# Mutating an antibody Fv against 5-aminolevulinic acid synthase

Our target was 5-aminolevulinic acid synthase from Rhodobacterales.

Target sequence: MGRKTMRTAGILAAVLWAGIAQAQDVPVETGVNGGSAVSLYLHPFLTPEEVSTLRVVASNEQALSLFVSSRSGHAALAVSPEDGFVRSGAPVPSAVALGDLPDAAAARMAALAECDKLRKGAAPCVVVLEVAPSS

Starting Fv, numbered sequentially along its heavy (H:) and light (L:) chains: VH: EVQLVQSGAEVKKPGASVKVSCKASGYTFTSHFIHWVRQAPGQGLEWIGYIVPQNGRTTYRRKFQGRVTMTADTSTSTVYMELSSLRSEDTAVYYCARDSYFSFAFFMWGQGTLVTVSS VL: DVQVTQSPSSLSASVGDRVTITCRSSQSIDDSDDYNSLSWYLHKPGKAPQLLIYEASKRASGVPDRFSGSGSGTDFTLTISSLQPEDFATYYCQQSDIDLLTFGQGTKVEIK

This is the structural model for those sequences.
């Protein structure tokens, strides 16, 4: 059987397992863009435009620069499943992109907390994009 | 609702400074850059620069380097633009504008602040 | 520095006319990617500019479908398929890069 690298749950990833269990039915794309590692969590609620936008951020340095203002920080984009992040040609106010944070956990937590304050839908926000320094 | 609300009109003499404020609401203030754009009478739109509110980093068009200072106050969700050594050519309407985290397009604009420089 | 030139500088048109405005950059803005950082704005005296088109061809929220954008590289076009009374205004293209944003000089669309 061919080997795919899957992120599996472990004791240290208990919180990630809960999030990954939610995301296990969701394609994950990873890549390197400039000096950054990029992870896309392609949840089913995302529209084709939203998916296309995430892929541009993953592959285009100018687009990434809008999201990550520093080359050394961690970033996350948190989105309400019911609200999205770009709809009908406009940014969605509840979507939160935060960067320049010291680690991935800080970025994820800060973005989720702010998104949950602003979301209109009942479902909790999820992370759709993470950016980390690649070296 | 996302809003950018600017301070009121200013009248200044040549050589003075002006400080215009832009208060943001309805979104996470540190999640977007704030740009300043001006339009002098009979002229087109002119980009001045931007500030990154999260860390205070700025980028200014070369023409304004040394005369413009942008600052951000995250506790009040307010950006300031100060332009010094004013000349009559600085008479313009000054706008703050917000980009998005996926485009350098300005989806939201302040209402504009008229700055008049006259002797 | 990048220069951005609009054509024409002004035009006269009637309600119902098809209007085409071009924007030419001295340097390519898409750097061999599909990402186009060119925007179009409508501006009326006494009002803030209004975003019409972002990323060369995407309509902003609330913008009627009579507005469309196209182009890549150095040559971009804004088209108004059937001019309406509220469309008499000055139009600006904007090329953007992280360290430099440049507006075209504007195209004034006047009633004939």
């Amino acid at each position: 059987m061919g080997r795919k690298t899957m992120r599996t749950a472990g004791i240290l990833a208990a919180v990630l397992w809960a999030g990954i269990a939610q995301a296990q039915d969701v394609p994950v794309e990873t890549g390197v863009n400039g000096g950054s590692a990029v992870s896309l969590y392609l949840h089913p609620f995302l529209t084709p435009e939203e998916v296309s936008t995430l892929r541009v951020v993953a592959s285009n340095e100018q687009a990434l620069s809008l999201f990550v203002s520093s080359r050394s920080g961690h970033a996350a984009l948190a989105v309400s499943p019911e609200d999205g992040f770009v709809r009908s040609g406009a940014p969605v106010p509840s979507a939160v992109a935060l960067g320049d944070l010291p680690d991935a956990a800080a970025a994820r937590m800060a973005a989720l907390a702010e998104c949950d304050k602003l979301r209109k839908g009942a479902a909790p926000c999820v992370v759709v994009l993470e950016v980390a320094p690649s070296s | 609702e996302v809003q950018l609300v600017q301070s009121g009109a200013e009248v200044k003499k040549p050589g003075a400074s002006v400080k215009v404020s832009c208060k943001a609401s309805g979104y996470t203030f540190t999640s977007h850059f704030i740009h300043w754009v001006r339009q002098a009478p009979g002229q087109g739109l002119e980009w001045i620069g931007y500030i990154v509110p999260q860390n205070g980093r700025t980028t200014y068009r070369r023409k304004f380097q040394g005369r413009v200072t942008m600052t951000a106050d995250t506790s009040t969700s307010t950006v300031y633009m100060e332009l010094s050594s004013l000349r009559s050519e600085d008479t313009a309407v000054y706008y703050c504008a917000r980009d998005s985290y996926f485009s350098f397009a300005f989806f939201m604009w302040g209402q504009g602040t008229l700055v008049t420089v006259s002797s | 520095d990048v220069q951005v030139t609009q054509s024409p500088s002004s035009l006269s048109a009637s309600v119902g006319d098809r209007v085409t405005i071009t924007c030419r950059s001295s340097q390519s803005i898409d750097d061999s990617d599909d990402y186009n950082s060119l925007s179009w704005y409508l501006h009326k005296p006494g009002k803030a500019p209004q975003l019409l088109i972002y990323e060369a061809s995407k309509r902003a929220s609330g913008v009627p479908d009579r507005f469309s954008g196209s182009g890549s590289g150095t040559d971009f076009t804004l088209t108004i398929s059937s001019l309406q009374p509220e469309d008499f205004a000055t139009y600006y293209c904007q090329q953007s890069d992280i360290d430099l944003l440049t507006f075209g000089q504007g195209t004034k669309v006047e009633i004939k």

None of these antibodies was made or assayed, so every structure and outcome is a prediction.

## 1. L:D34P

Our first candidate carried L:D34P in CDR-L1, and predicted affinity decreased sharply. L:Asp34 had no persistent contact with the target, yet the proline variant could not be placed reliably. Proline restricts the backbone, so it may have distorted the loop that held neighbouring L:Tyr35 against the target's Val56, Asn60, Gln62 and Ala63. The starting design remained the running best.

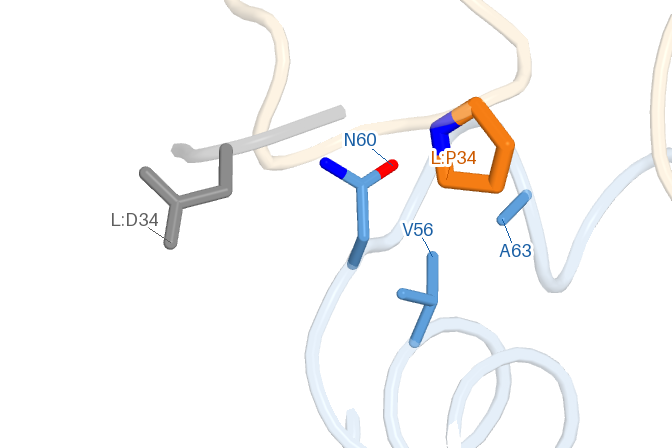
L:D34P is overlaid on the earlier design's pose near target Val56, Asn60 and Ala63, with the old side chain gray, the new one orange and target residues blue. These views use one predicted model apiece and draw its polar contacts as dashes; some don't hold up in repeat predictions, and the text doesn't count them.

## 2. H:F107M

Next came H:F107M in CDR-H3, which was predicted to impair binding severely. The phenylalanine had rested on Ala90 and Pro91 in a target loop; with methionine, no convincing arrangement emerged. Aromatic rings stack well against proline, and a flexible chain probably could not supply the same flat surface.

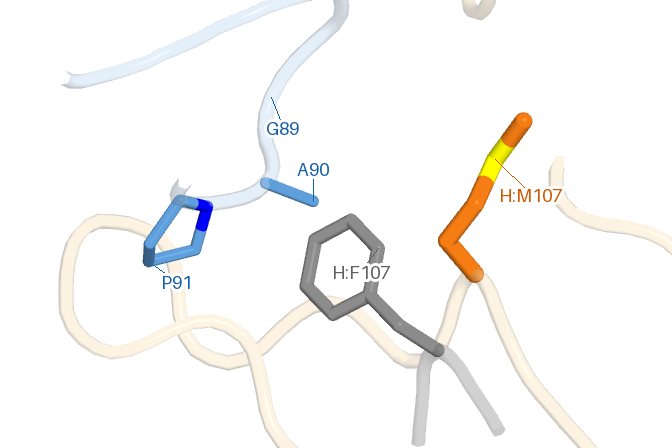
H:F107M is shown with target Gly89, Ala90 and Pro91.

## 3. H:N55I

In CDR-H2, H:N55I was predicted to destabilize the complex greatly. H:Asn55 had formed a hydrogen bond with the target's Asp100, which an isoleucine side chain cannot do. Asparagine also fits tight turns that resist branched residues, so loop shape may have mattered at least as much. Without a trustworthy model of the new complex, we could not separate these explanations.

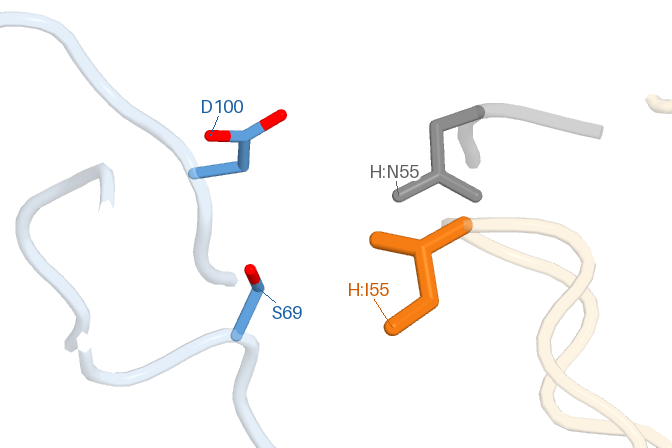
H:N55I appears beside target Ser69 and Asp100.

## 4. H:F104L

Back in CDR-H3, H:F104L brought a large decrease in predicted affinity. The ring had lain against Leu66 on a target helix, while the leucine variant had no well-defined binding mode. Leucine is hydrophobic too, which suggested that this position needed the reach or shape of the ring.

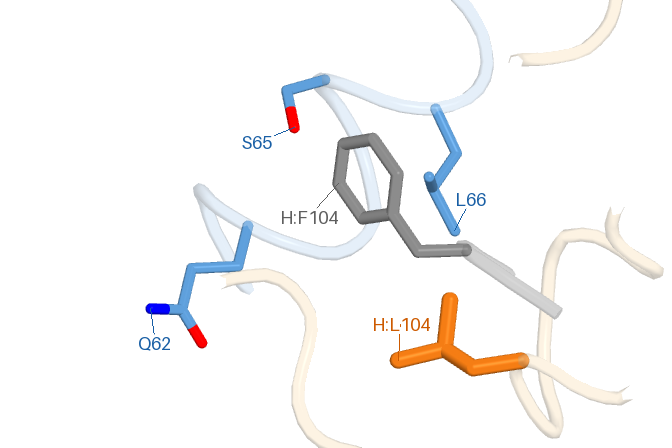
H:F104L is drawn with target Gln62, Ser65 and Leu66.

## 5. L:S61G

The CDR-L2 mutation L:S61G was predicted to improve binding. Serine had touched the target's Ala90 and shared a backbone-to-backbone hydrogen bond with its Gly89. Glycine gave up the Ala90 contact but kept the bond, which needed no side chain. Across the interface, H:Thr28 gained contact with the target's Glu114.

Why might removing atoms have helped? Where two backbones met so closely, a smaller, more flexible residue perhaps let them settle with less strain. This candidate became the running best.

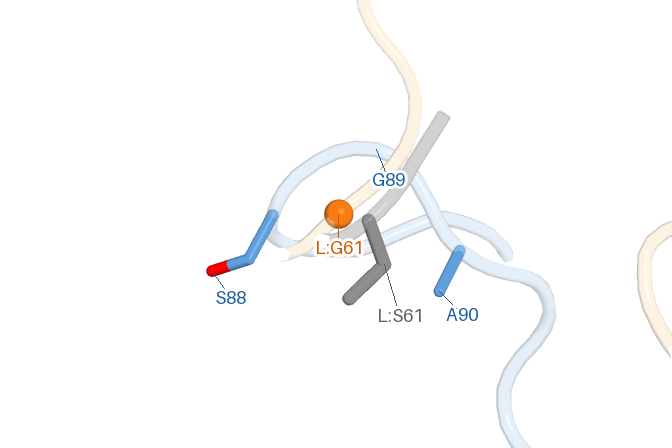
L:S61G is shown alongside target Ser88, Gly89 and Ala90.

## 6. H:Y27L

With that glycine in place, H:Y27L in CDR-H1 was predicted to impair binding heavily. The tyrosine had only grazed the target's Pro93 and Leu118, and the variant's placement was uncertain, so the contacts explained little. An aromatic residue here often supports the fold of CDR-H1, and leucine may have been a poor substitute in that role.

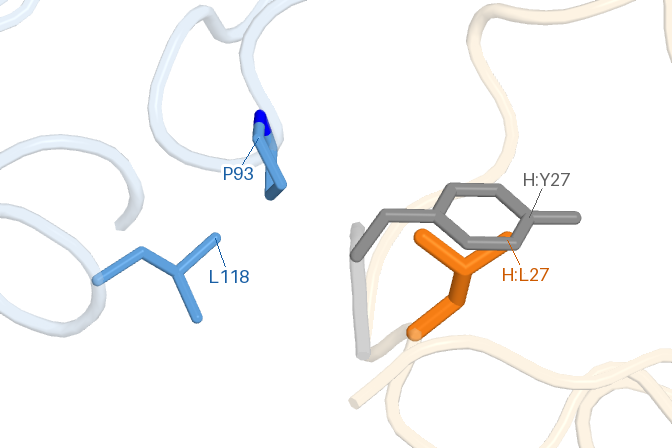
H:Y27L appears with target Pro93 and Leu118.

## 7. H:S103W

Predicted affinity decreased with H:S103W in CDR-H3. Serine had just brushed the target's Leu66, whereas tryptophan settled against its Val86. The neighbours changed partners as well. H:Tyr101 gained hydrogen bonds to the target backbone at Ala95 and Ala97 but lost Leu77, and H:Phe102 left the target's Val86 and Pro91 for Val57.

It looked as though the bulky indole had displaced packing that was worth more than the new contacts. The running best kept its serine.

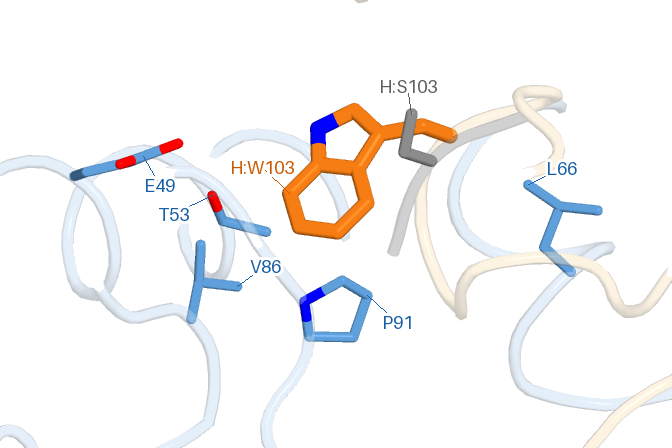
H:S103W is shown among target Glu49, Thr53, Leu66, Val86 and Pro91.

## 8. H:Y101S

In the same loop, H:Y101S was predicted to destabilize the complex severely. Tyrosine had pressed against Leu77 and Ala97 on the target's strands. Serine only skimmed Ala63, Leu66, Phe67 and Ala97, presumably leaving a hydrophobic space unfilled. The losses also spread: H:Thr28 parted from the target's Glu114, H:Phe104 from its Gln62, and L:Asp33 lost a hydrogen bond to its Ser59.

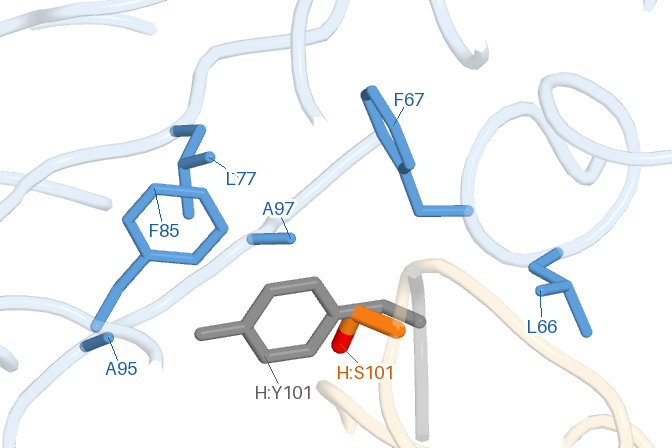
H:Y101S is drawn with target Leu66, Phe67, Leu77, Phe85, Ala95 and Ala97.

## 9. H:Q54E

The next candidate had H:Q54E in CDR-H2, and its predicted affinity decreased steeply. Glutamine had made a hydrogen bond to the backbone of the target's Gly99. Glutamate has almost the same shape, but its charged side chain cannot donate a hydrogen bond, and it may have been repelled by the target's Asp100. That remained an inference, since the variant gave no dependable complex.

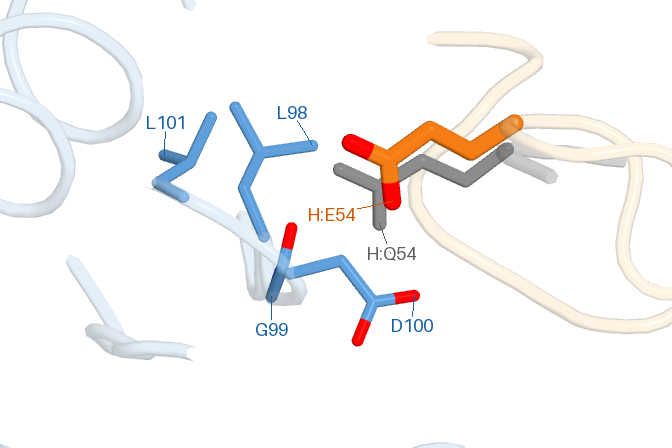
H:Q54E is overlaid on the earlier design's pose beside target Leu98, Gly99, Asp100 and Leu101.

## 10. H:F33L

H:F33L, in CDR-H1, was predicted to impair binding greatly. The phenylalanine had leaned on the target's Leu66, and the leucine variant could not be positioned with confidence. We had seen this at H:Phe104, against the same target residue. In both places, leucine was probably too small to cover the helix as the ring had.

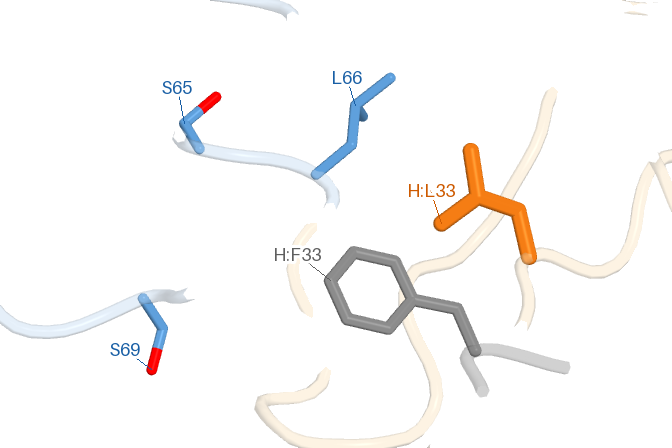
H:F33L appears next to target Ser65, Leu66 and Ser69.

## 11. H:Y101I

Returning to CDR-H3, we came to H:Y101I, which left predicted affinity about the same. Isoleucine kept tyrosine's contact with the target's Leu77, though not with Ala97, and the hydrogen bond from L:Asp33 to the target's Ser59 disappeared.

The comparison with serine was instructive. Serine had retained a hydroxyl and fared badly, while isoleucine retained hydrophobic bulk and held level. Bulk reaching Leu77 therefore seemed to be the main requirement. The mutation was not carried forward.

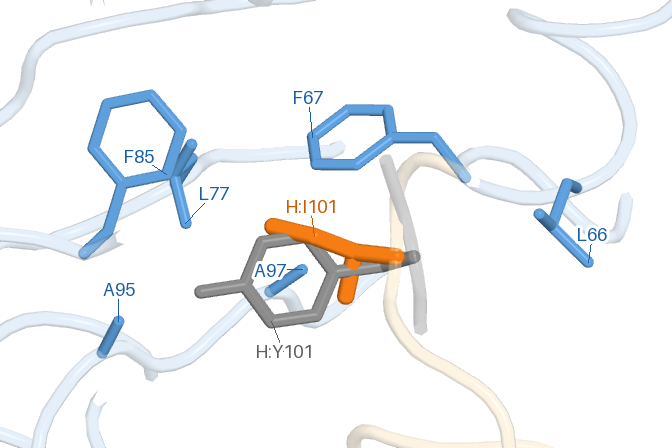
H:Y101I is shown with target Leu66, Phe67, Leu77, Phe85, Ala95 and Ala97.

## 12. L:A60L

In CDR-L2, L:A60L was predicted to destabilize the complex drastically. Alanine had made only glancing contact with the target's Gly89, and the leucine variant had no reliable bound structure. A larger side chain may have crowded or reshaped this stretch, where adjacent L:Gly61 bonded to the target backbone.

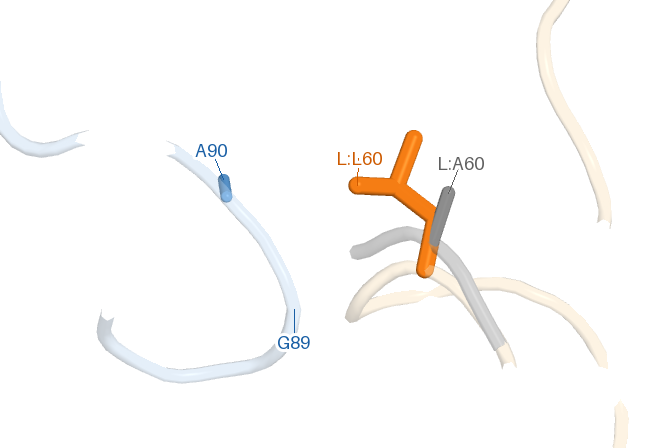
L:A60L is overlaid on the earlier design's pose near target Gly89 and Ala90.

## 13. L:D97G

Predicted binding was essentially unchanged by L:D97G in CDR-L3. Aspartate and glycine alike hardly reached the target's Gln62. Elsewhere, H:Tyr101 gained a hydrogen bond to the backbone of the target's Phe85, while L:Tyr35 lost contact with its Ala63 and L:Ile98 with its Ser65. These shifts may have cancelled out, and the running best kept aspartate.

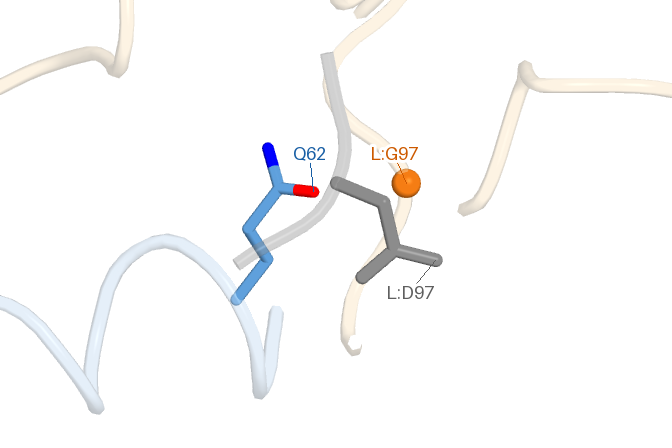
L:D97G is drawn beside target Gln62.

## 14. H:T28S

With H:T28S in CDR-H1, predicted affinity increased. Threonine had sat against the target's Val96 and Glu114; serine formed a hydrogen bond with Glu114. Losing the methyl group perhaps freed the hydroxyl to face that carboxylate. H:Tyr27 also closed onto the target's Pro93, and H:Tyr101 bonded to the backbone of its Phe85.

Meanwhile, H:Asn55 lost its hydrogen bond to the target's Asp100, suggesting that this bond alone had not explained the H:N55I result. This candidate, carrying L:S61G and H:T28S, became the running best.

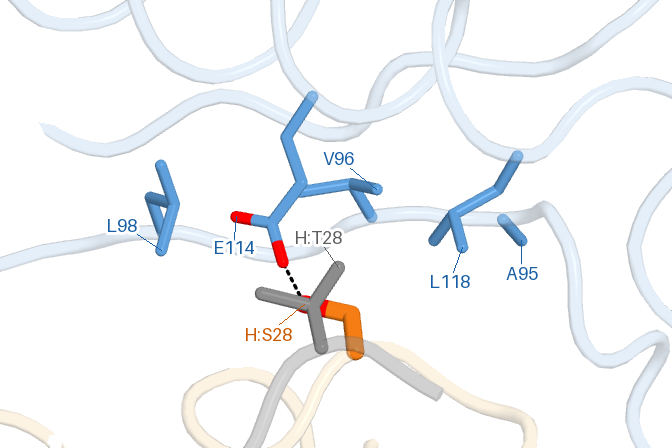
H:T28S appears with target Ala95, Val96, Leu98, Glu114 and Leu118.

## 15. H:T30R

Further along CDR-H1, H:T30R was predicted to stabilize the complex. Threonine had scarcely touched the target's Ala97, Leu98 and Glu114. Arginine lay against Leu98 and formed a salt bridge with Glu114. Its long hydrocarbon stem and positive tip apparently suited a patch where a hydrophobic strand residue adjoined an acidic helix residue. The mutation joined the running best.

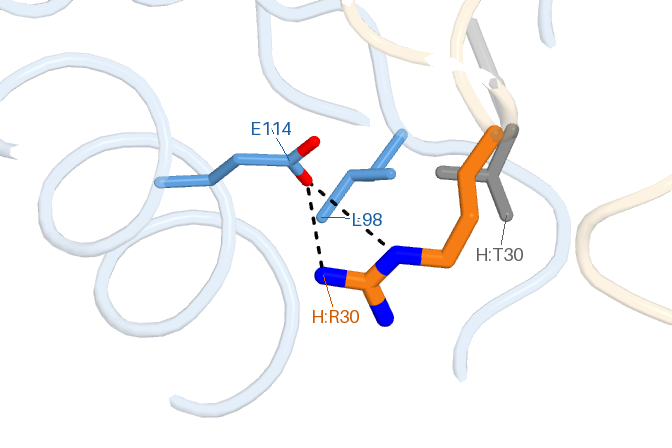
H:T30R is shown with target Leu98 and Glu114.

## 16. H:F102L

The CDR-H3 mutation H:F102L was predicted to impair binding. Phenylalanine had spanned the target's Thr53, Val86 and Pro91. Leucine kept Thr53 and Val86 and picked up Phe85, but both it and H:Ser100 lost contact with Pro91. As with H:S103W, the decline accompanied a retreat from that proline, which may have been the common cause. Phenylalanine stayed.

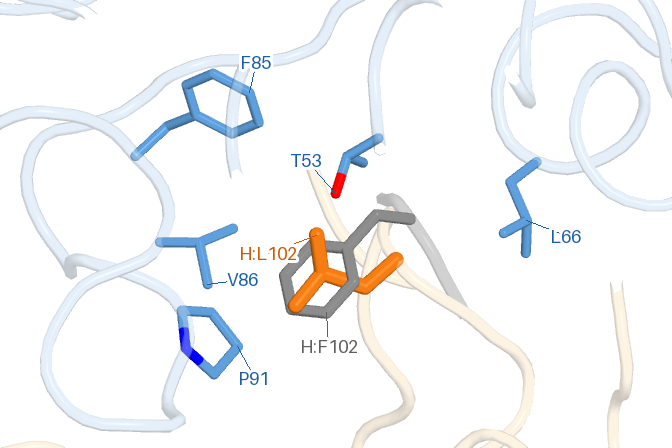
H:F102L is drawn among target Thr53, Leu66, Phe85, Val86 and Pro91.

## 17. L:K58H

L:K58H, in CDR-L2, made no appreciable difference to predicted affinity. Lysine had been at the fringe of the target's Glu49 and Thr53, and histidine made no lasting contact. Despite the nearby glutamate, the positive charge seemed to have contributed little. The running best was retained.

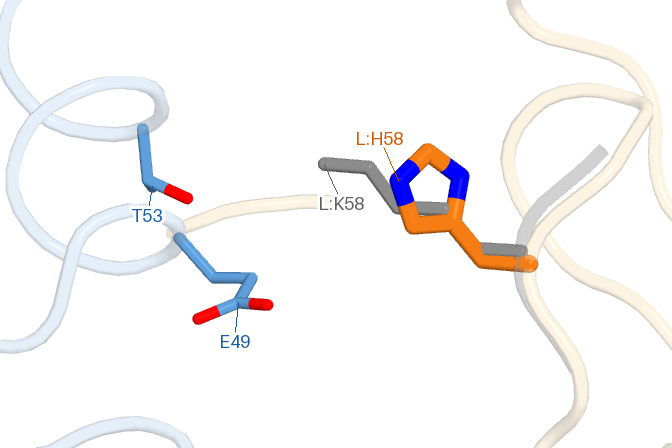
L:K58H appears near target Glu49 and Thr53.

## What the target wanted from a binder

The best design overall was candidate 15, which combined L:S61G, H:T28S and H:T30R. Its predicted affinity was far higher than that of the start, and its interface was modelled with confidence.

Final sequence: VH: EVQLVQSGAEVKKPGASVKVSCKASGYSFRSHFIHWVRQAPGQGLEWIGYIVPQNGRTTYRRKFQGRVTMTADTSTSTVYMELSSLRSEDTAVYYCARDSYFSFAFFMWGQGTLVTVSS VL: DVQVTQSPSSLSASVGDRVTITCRSSQSIDDSDDYNSLSWYLHKPGKAPQLLIYEASKRAGGVPDRFSGSGSGTDFTLTISSLQPEDFATYYCQQSDIDLLTFGQGTKVEIK

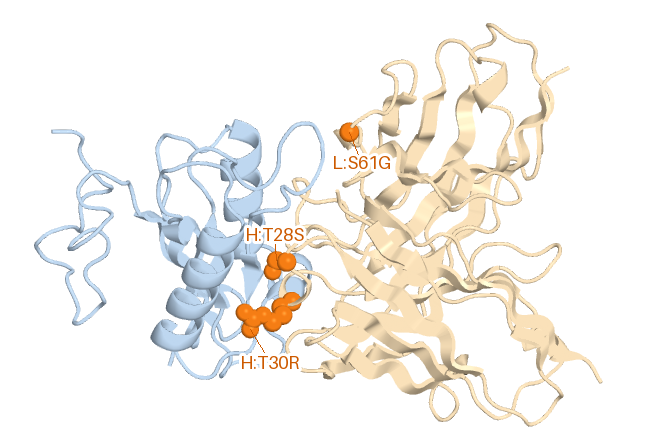
The whole final complex is shown with the target pale blue, the binder pale orange and the changes L:S61G, H:T28S and H:T30R as orange spheres.

So what did the predictions favor? At the centre, they favored large hydrophobic side chains. H:Phe33 and H:Phe104 covered the target's Leu66, while H:Phe102 and H:Phe107 met the loop around its Pro91, and each ring outperformed the aliphatic replacement tried. Position H:101 appeared to need bulk against the target's Leu77, which either tyrosine or isoleucine supplied.

Around that centre, they favored partners for the target's Glu114: a small hydrogen-bond donor at H:28 and a long positive side chain at H:30. They also preferred tyrosine at H:27, the neutral amides at H:54 and H:55, and small residues at L:60 and L:61 beside the target's Gly89. L:Tyr35 and L:Ile98 added packing, and L:Ser37 and L:Tyr54 made hydrogen bonds to the target's Gln62 and Glu49 respectively, though no candidate tested those positions.

The changes to avoid, by these predictions, were replacing the central phenylalanines with smaller aliphatic residues, shrinking H:101 to serine, adding bulk at H:103 or L:60, placing a negative charge near the target's Asp100, and putting proline at L:34.